# Tuning an antibody Fv against an acyl carrier protein

The target, an acyl carrier protein from Halomonadaceae: MNEIKSILINMFEMEEDSISENKTLEELGLDSISIVELQSGLEATLGLPSESLSLMSEMTLEDIENSIERLKNDK

The starting antibody Fv: VH: QVQLVQSGAEVKKPGASVKVSCKASGYTFTSYPMHWVRQAPGQGLEWMGKINPPSGITKYAQNFQDRVTMTRDTSISTAYMELSRLRSDDTAVYYCARDKGFQPLLVLDYWGQGTTVTVSS VL: DIVMSQSPSSLSASVGDRVTITCKSSQSLYRKRRNINLLAWYQQKPGKSPKLLIYWGNKLESGVPDRFSGSGSGTDFTLTISSLQPEDFATYYCQQFVSNVTFGQGTKLEIK

Co-folded model of the target and the binder:
């Protein structure tokens, strides 16, 4: 969760107060290219394989966290 | 390589439902979103929605929000689209199409062969 | 939703002609950070599934002949076929991919 928020603040210059865990990436204002950048940043930070996380604009931060946990547990 | 093979043609009466399947092969099914697009006879392409296979999260086009359900079975690399309360103007060819993923998202690089659904009274 | 408008609706051309098809979006598709446009082009032959030609406004998909090119930025886009071949007679669709998918209504390219 903190890694996701850190990327949103630092890479996309979002205000911390605007980041709600129940908003979708689309509701946070990310477009399709921004979602690719978020995914790449998360994969690099968390040591996940490139292109493994499969983010979509309809995911909330909680959905992203669940996706991360699924990848870590599928080893 | 990459193949998307859809279920066969369907003939339905108004008010019924149809469920179309799309079996993927030649790639990692859970790494690429799946889309559904339809085309009425002589008409253009109409996006219906998409599904993320690992999470099951969907997004539907507004016109289909109350009638469409997209699901998947990751154990057999198969996506499904179900359209309920069929009307005659739902007569179309229904395609599944693979999202290109990172390069870039929402661009459709491989398409199924299409499934003709005919709704006649 | 972003509205995509194509012109012309149809055209006739001969083998060897240069053909242009235009697409206009109701909102800018340009993304300054990557200097790209969130626009794709597809080809569809009668009775067949669509085929991806171009994405990011001007990037050719692998295996697409280089007689196809995309140009334009922001709200106005053009697909060009530099020397029309017999296999290019088809319907062409533009598509925006900002946060969902919207297609243009299509342009039918017919043999003269």
């Amino acid at each position: 969760m903190n890694e996701i928020k850190s990327i949103l603040i630092n890479m996309f210059e979002m205000e911390e107060d605007s980041i709600s865990e129940n908003k979708t990436l689309e509701e946070l204002g990310l477009d399709s290219i921004s979602i690719v950048e978020l995914q790449s940043g998360l994969e690099a930070t968390l040591g996940l394989p490139s292109e493994s996380l499969s983010l979509m604009s309809e995911m909330t931060l909680e959905d992203i966290e669940n996706s991360i946990e699924r990848l870590k547990n599928d080893k | 390589q990459v193949q998307l093979v859809q279920s066969g043609a369907e003939v339905k009466k108004p008010g019924a439902s149809v469920k179309v399947s799309c079996k993927a092969s030649g790639y990692t099914f859970t790494s690429y979103p799946m889309h559904w697009v339809r085309q009425a006879p002589g008409q253009g392409l109409e996006w219906m929605g998409k599904i993320n296979p690992p999470s099951g999260i969907t997004k539907y086009a507004q016109n289909f929000q109350d009638r469409v359900t997209m699901t998947r079975d990751t154990s057999i690399s198969t996506a499904y689209m179900e359209l309920s309360r069929l009307r005659s103007d739902d007569t179309a060819v229904y395609y599944c199409a693979r999202d290109k993923g990172f390069q870039p998202l929402l661009v459709l690089d491989y398409w199924g062969q299409g499934t003709t659904v005919t709704v006649s009274s | 939703d972003i509205v995509m408008s194509q012109s012309p609706s149809s055209l006739s051309a001969s083998v060897g002609d240069r053909v242009t098809i235009t697409c206009k979006s109701s909102q800018s598709l340009y993304r300054k950070r990557r200097n790209i446009n969130l626009l794709a082009w597809y080809q569809q032959k009668p009775g067949k599934s669509p085929k991806l030609l171009i994405y990011w406004g001007n990037k050719l998909e692998s295996g697409v002949p280089d007689r196809f090119s995309g140009s334009g930025s922001g709200t106005d886009f053009t697909l060009t076929i530099s020397s029309l071949q017999p296999e290019d007679f088809a319907t062409y669709y533009c598509q925006q991919f900002v946060s969902n998918v919207t297609f243009g209504q299509g342009t039918k390219l017919e043999i003269k």

The site on the target combines helices and loops. One helical stretch presents Ser32, Ile33, Val36, Glu37, Gln39 and Glu43, with Glu26 and Asp31 preceding it. A loop runs from Glu51 through Ser54 and Met56 to Glu58 and Met59. Further helical residues complete the surface: Met11, Phe12, Asp63, Ser67 and Arg70.

Binder residues are marked VH or VL, and each chain is numbered sequentially rather than by an antibody convention. All structures and outcomes here are computed predictions, with no binding measurements behind them. Each variant is made from the current lead and compared with it, beginning with the starting design.

## 1. VL L38E

VL Leu38, in CDR-L1, only grazes target Asp31, Ser32 and Ile33. The mutation replaces its hydrocarbon side chain with a negatively charged one.

The variant ranks far lower and is set aside. Its complex cannot be modelled reliably, so the glutamate's contacts are unknown. A plausible reason for the drop is that a carboxylate here would have to shed water while facing the like charge of target Asp31. Even a residue with little direct contact can occupy a sensitive position.

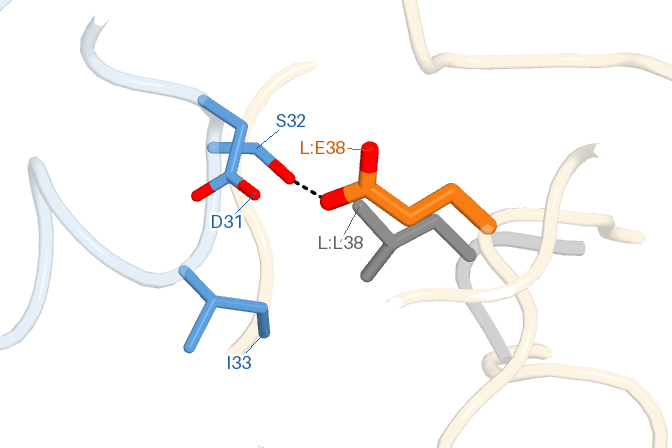
VL L38E near target Asp31, Ser32 and Ile33, with the old side chain in gray, the new one in orange and target residues in blue. The close-ups each come from a single predicted structure, whose polar contacts are dashed; the text goes by what most predictions agree on, which may be fewer bonds.

## 2. VL V98R

In CDR-L3, VL Val98 forms a backbone-to-backbone hydrogen bond with target Ser32. Here its compact, branched side chain becomes a long, positive one.

This variant also ranks far below the current lead, and valine stays. No dependable arrangement of the complex emerges. Arginine has the same backbone groups as valine, but its bulk may keep the loop from approaching closely enough to use them. Positive charge evidently does not suit every position facing an acidic target.

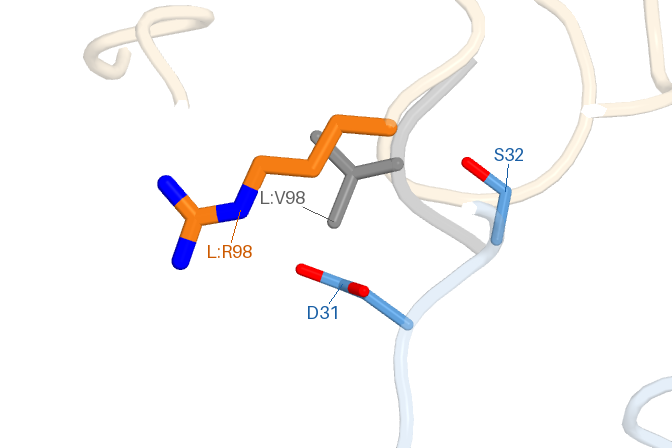
VL V98R beside target Asp31 and Ser32.

## 3. VL S99G

The next residue of CDR-L3, VL Ser99, rests against target Glu26 and hydrogen-bonds to it. Mutation to glycine removes the side chain.

The result is a lower rank, so serine is retained. The model is too uncertain to supply new contacts. A hydroxyl is a good hydrogen-bond donor for a carboxylate, and its loss is the likely cost, although glycine could also loosen the neighboring backbone that meets target Ser32.

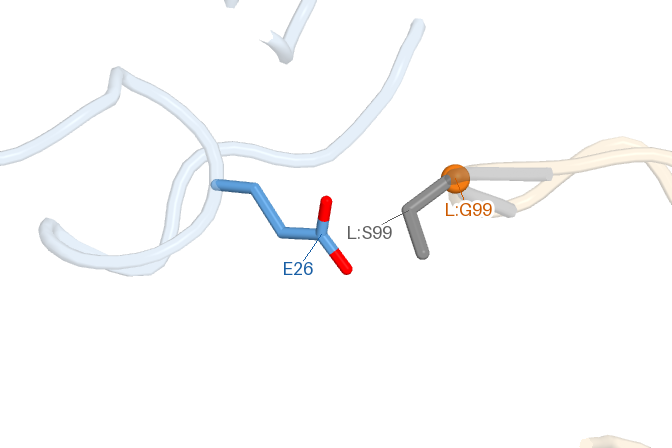
VL S99G with target Glu26.

## 4. VL R31S

VL Arg31, in CDR-L1, makes a salt bridge with target Asp31 and lies against target Ile33. Serine is polar too, but short and uncharged.

Serine ranks lower and is not carried forward. The placement of the Fv becomes uncertain, so the explanation rests on the original contacts. Arginine appears to do two jobs, pairing its charged tip with an acid while its long side chain covers a hydrophobic neighbor. Serine has neither the charge nor the reach.

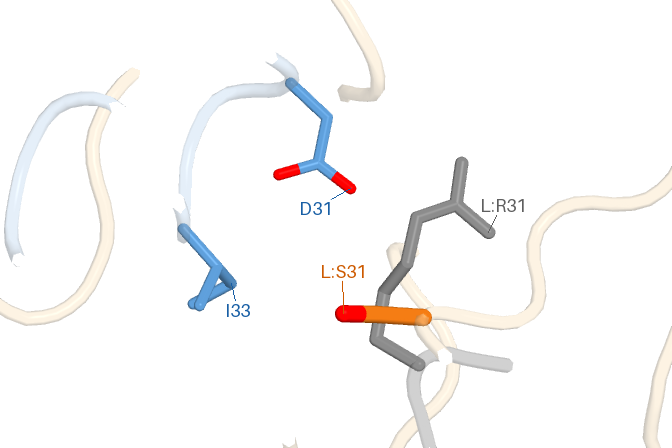
VL R31S with target Asp31 and Ile33.

## 5. VL R33I

Also in CDR-L1, VL Arg33 lies along target Glu37 and forms a salt bridge with it. The mutation substitutes the branched, nonpolar isoleucine.

The rank is essentially unchanged, and the current lead stands. VL Ile33 loses the salt bridge but still touches target Glu37, and it also contacts target Met11, Phe12 and Ile33. Hydrophobic packing probably makes up for the missing charge pair, letting two quite different chemistries serve about equally at one position.

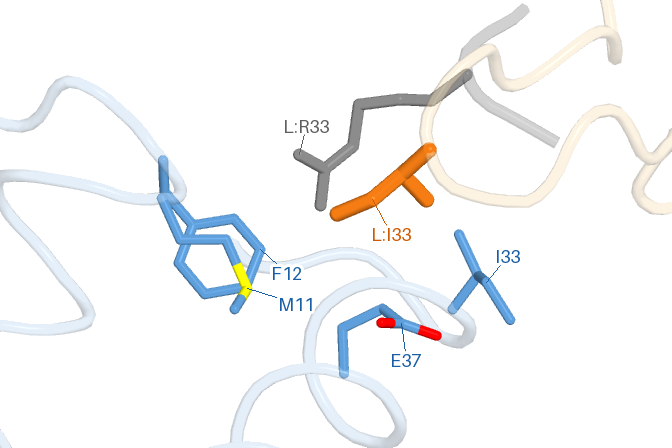
VL R33I among target Met11, Phe12, Ile33 and Glu37.

## 6. VL R34P

VL Arg34 gives CDR-L1 another salt bridge to target Glu37, and it presses against both that residue and target Ile33. Its replacement is proline, whose side chain closes a ring onto the backbone.

The variant ranks lower, leaving arginine in place. There is no trustworthy model of its interface. Proline removes the positive charge, shortens the side chain and restricts the backbone, and any of these could contribute.

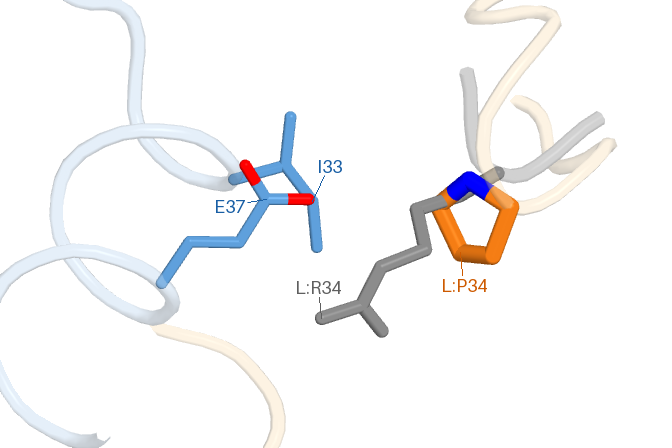
VL R34P beside target Ile33 and Glu37.

## 7. VL R34K

The same VL Arg34, with its contacts to target Ile33 and Glu37, now becomes lysine, exchanging a guanidinium group for an amine.

Lysine ranks about level with arginine, which remains in the current lead. VL Lys34 reproduces both the packing and the salt bridge to target Glu37. Taken with the proline variant, this suggests that the position suits a long, flexible, positive side chain, and that the particular charged group matters little.

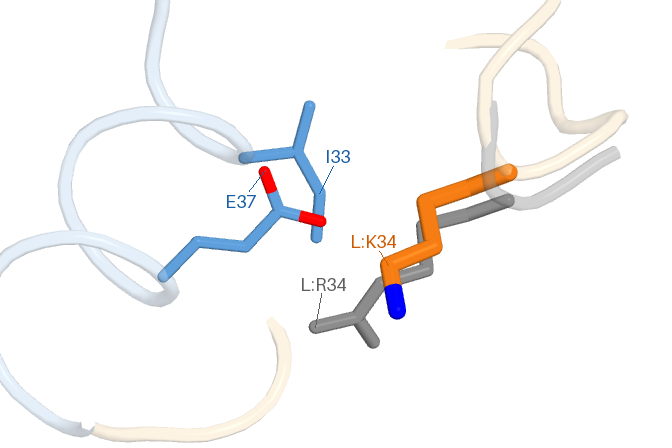
VL R34K beside target Ile33 and Glu37.

## 8. VH P54D

VH Pro54 sits in CDR-H2, in only marginal contact with target Ser54 and Arg70. The mutation introduces a short acidic side chain.

This variant ranks higher and becomes the current lead. VH Asp54 hydrogen-bonds to target Ser67 and forms a salt bridge with target Arg70. Elsewhere, VH Phe102 loses contact with target Val36, as does VL Arg31 with target Ile33, but the new polar interactions seem to outweigh those losses. Although the target is acidic overall, this corner offers a positive partner, and local charge is the better guide.

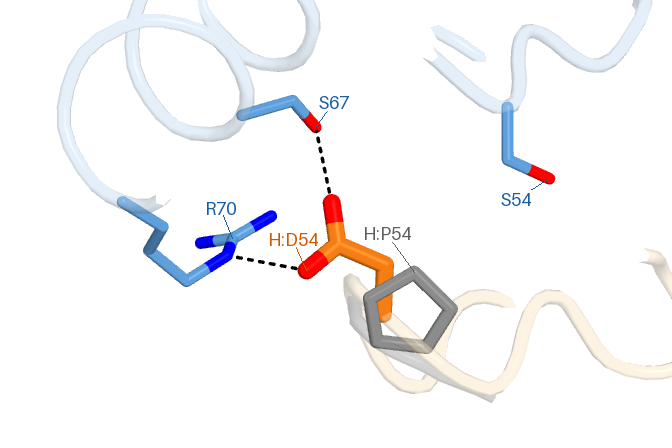
VH P54D with target Ser54, Ser67 and Arg70.

## 9. VH D54E

VH Asp54 now links CDR-H2 to target Ser67 and Arg70. Glutamate carries the same carboxylate on a side chain one methylene longer.

The two rank about equally, and aspartate is kept. VH Glu54 preserves the hydrogen bond and the salt bridge while adding some packing against target Ser67. The carboxylate is probably what counts, with the flexible target Arg70 able to meet it at either length.

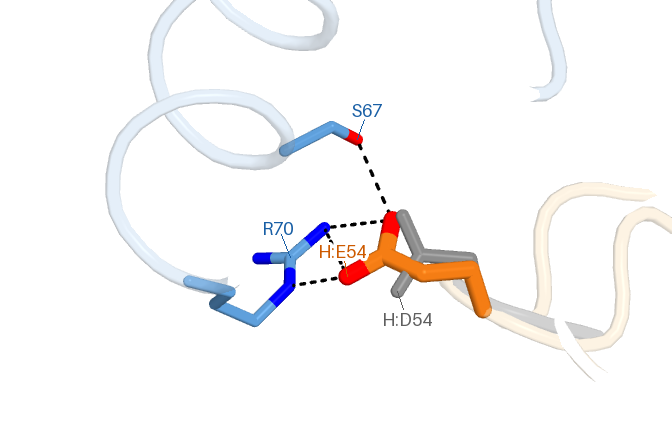
VH D54E with target Ser67 and Arg70.

## 10. VH F102N

In the current lead, VH Phe102 of CDR-H3 leans against target Gln39 and Glu51. Asparagine replaces the aromatic ring with a small, neutral amide.

The ranking hardly moves, so the mutation is not adopted. VH Asn102 touches target Val36 and Glu51, while a hydrogen bond from the backbone of VH Ser31 to target Ser54 disappears. That so different a residue does about as well suggests that the ring contributes little in these largely polar surroundings.

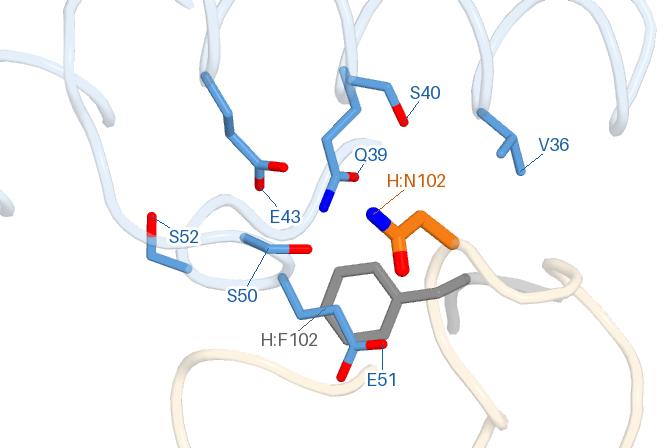
VH F102N amid target residues including Val36, Gln39, Glu43 and Glu51.

## 11. VH F102R

VH Phe102, still against target Gln39 and Glu51, is next changed to arginine, which is longer and positively charged.

Arginine ranks higher, and the current lead becomes VH P54D+F102R. VH Arg102 keeps the contact with target Glu51, forms a salt bridge with target Glu43 and hydrogen-bonds to the backbone of target Leu53. Next to it, the backbone of VH Gly101 gains a hydrogen bond to target Gln39. The likely advantage is a charged hydrogen-bond donor that reaches partners neither phenylalanine nor asparagine engages. The gain comes even though VH Lys59 loses its salt bridges to target Glu26 and Glu58.

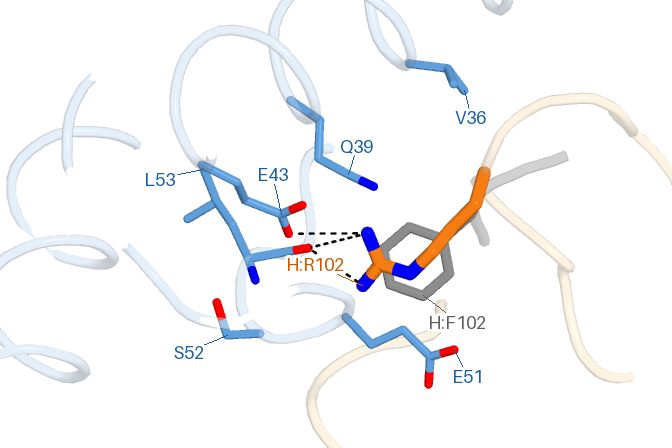
VH F102R amid target residues including Gln39, Glu43, Glu51 and Leu53.

## 12. VH R102T

VH Arg102 ties CDR-H3 to target Glu43, Glu51 and Leu53. Threonine puts a short, branched side chain with a hydroxyl in its place.

The variant ranks lower, and arginine stays. VH Thr102 contacts target Val36 and Glu51 and hydrogen-bonds to the latter, while VH Lys59 regains its salt bridge to target Glu26. However, the links to target Glu43 and Leu53 vanish, along with the hydrogen bonds from VH Gly101 to target Gln39 and from VH Asp54 to target Ser67. A short neutral residue apparently cannot sustain the network that forms around arginine.

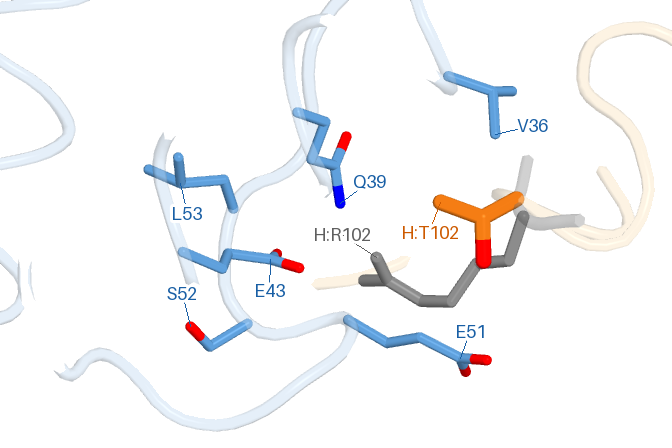
VH R102T amid target residues including Val36, Glu43, Glu51 and Leu53.

## 13. VH S55G

VH Ser55 follows VH Asp54 in CDR-H2 and just brushes target Arg70. Glycine leaves the position without a side chain.

The change ranks higher and joins the current lead, now VH P54D+S55G+F102R. VH Gly55 itself still scarcely meets target Arg70, so its own contacts do not explain the result. Nearby, VH Asn52 gains a hydrogen bond to the side chain of target Ser54. Glycine allows backbone angles that other residues find strained, and it may let the loop settle into a better shape.

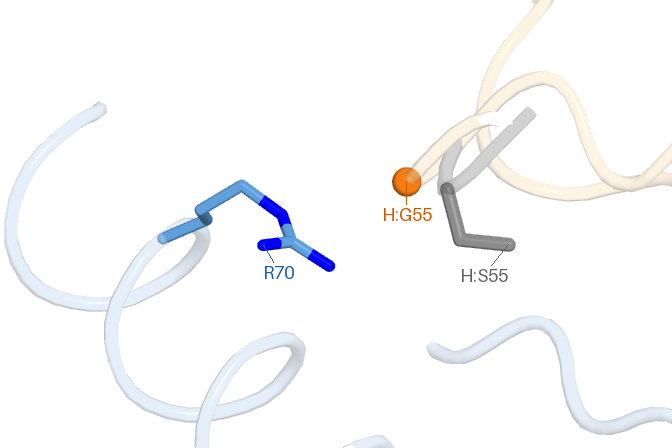
VH S55G near target Arg70.

## 14. VH N52H

VH Asn52, in CDR-H2, hydrogen-bonds to both the backbone and the side chain of target Ser54 and sits against target Met56. Histidine replaces its amide with a larger polar ring.

Neither residue clearly outranks the other, so asparagine is retained. VH His52 keeps those hydrogen bonds and packs against target Ser54, Met56 and Met59. The backbone of VH Ser31 gains a hydrogen bond to target Ser54, and VH Ile57 reaches target Met56. Meanwhile, VH Pro33 loses contact with target Met56, and VL Arg31, which touches target Ile33 again in the current lead, parts from it. With the hydrogen bonding preserved, these gains and losses probably cancel.

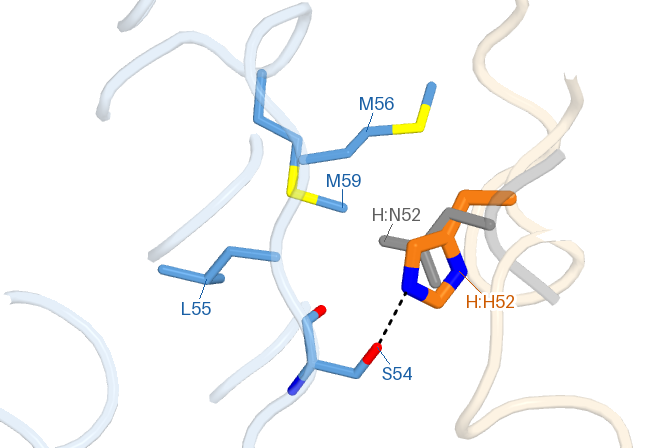
VH N52H with target Ser54, Leu55, Met56 and Met59.

## 15. VH K50V

At the start of CDR-H2, VH Lys50 lies against target Met56 and makes a salt bridge with target Glu58. Valine is shorter and entirely nonpolar.

With valine the design ranks lower, and lysine is kept. VH Val50 still touches target Met56 but cannot pair with target Glu58, and VL Arg31 loses its contact with target Ile33. VH Lys59 gains a salt bridge to target Glu26 and a hydrogen bond to target Ser57, and VH Arg102 meets target Val36. These additions do not appear to compensate, which points to the lost charge pair as the main cost.

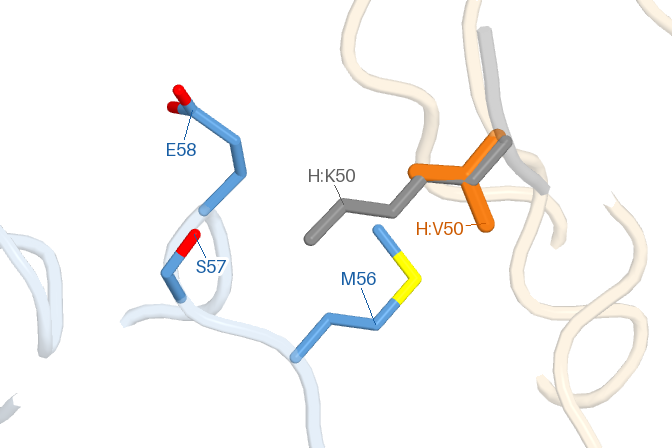
VH K50V with target Met56, Ser57 and Glu58.

## The final design and what the target asks of a binder

The best design overall carries VH P54D+S55G+F102R, with VL unchanged, and ranks far higher than the starting Fv. Its interface is predicted with confidence.

Its sequence: VH: QVQLVQSGAEVKKPGASVKVSCKASGYTFTSYPMHWVRQAPGQGLEWMGKINPDGGITKYAQNFQDRVTMTRDTSISTAYMELSRLRSDDTAVYYCARDKGRQPLLVLDYWGQGTTVTVSS VL: DIVMSQSPSSLSASVGDRVTITCKSSQSLYRKRRNINLLAWYQQKPGKSPKLLIYWGNKLESGVPDRFSGSGSGTDFTLTISSLQPEDFATYYCQQFVSNVTFGQGTKLEIK

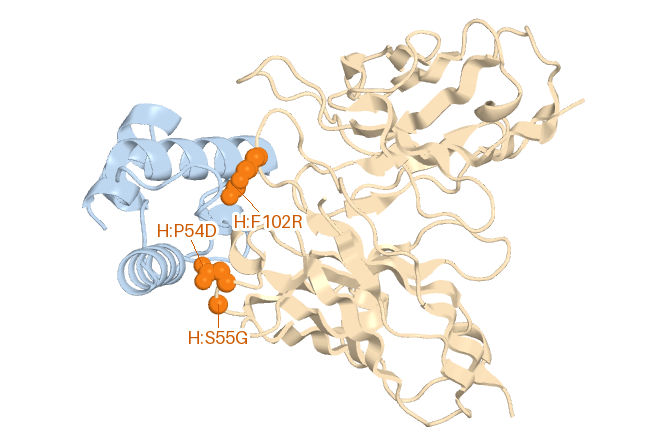
The whole final complex, with the target in pale blue, the binder in pale orange and the side chains changed by VH P54D+S55G+F102R as orange spheres.

The predictions favor long, positive side chains placed opposite particular target acids. VL Arg31 meets target Asp31, arginine or lysine at VL position 34 meets target Glu37, VH Lys50 meets target Glu58, and VH Arg102 meets target Glu43. Each also packs against the target, and a short neutral replacement ranks lower in every case. Opposite target Ser67 and Arg70 the preference reverses, with either aspartate or glutamate favored at VH position 54.

Around these charge pairs, the models favor hydrogen bonding to target Ser54 from asparagine or histidine at VH position 52, with glycine at VH position 55. In CDR-L3, whose backbone meets target Ser32, they favor keeping VL Val98 and VL Ser99. VL position 33 is more permissive, accepting either arginine's charge pair or isoleucine's hydrophobic contact.

The changes predicted to be most damaging are an acid at VL position 38 and a bulky arginine at VL position 98, both close to target Asp31 and Ser32. At those positions the predictions favor the existing nonpolar residues, with charge reserved for places where it can reach a complementary partner.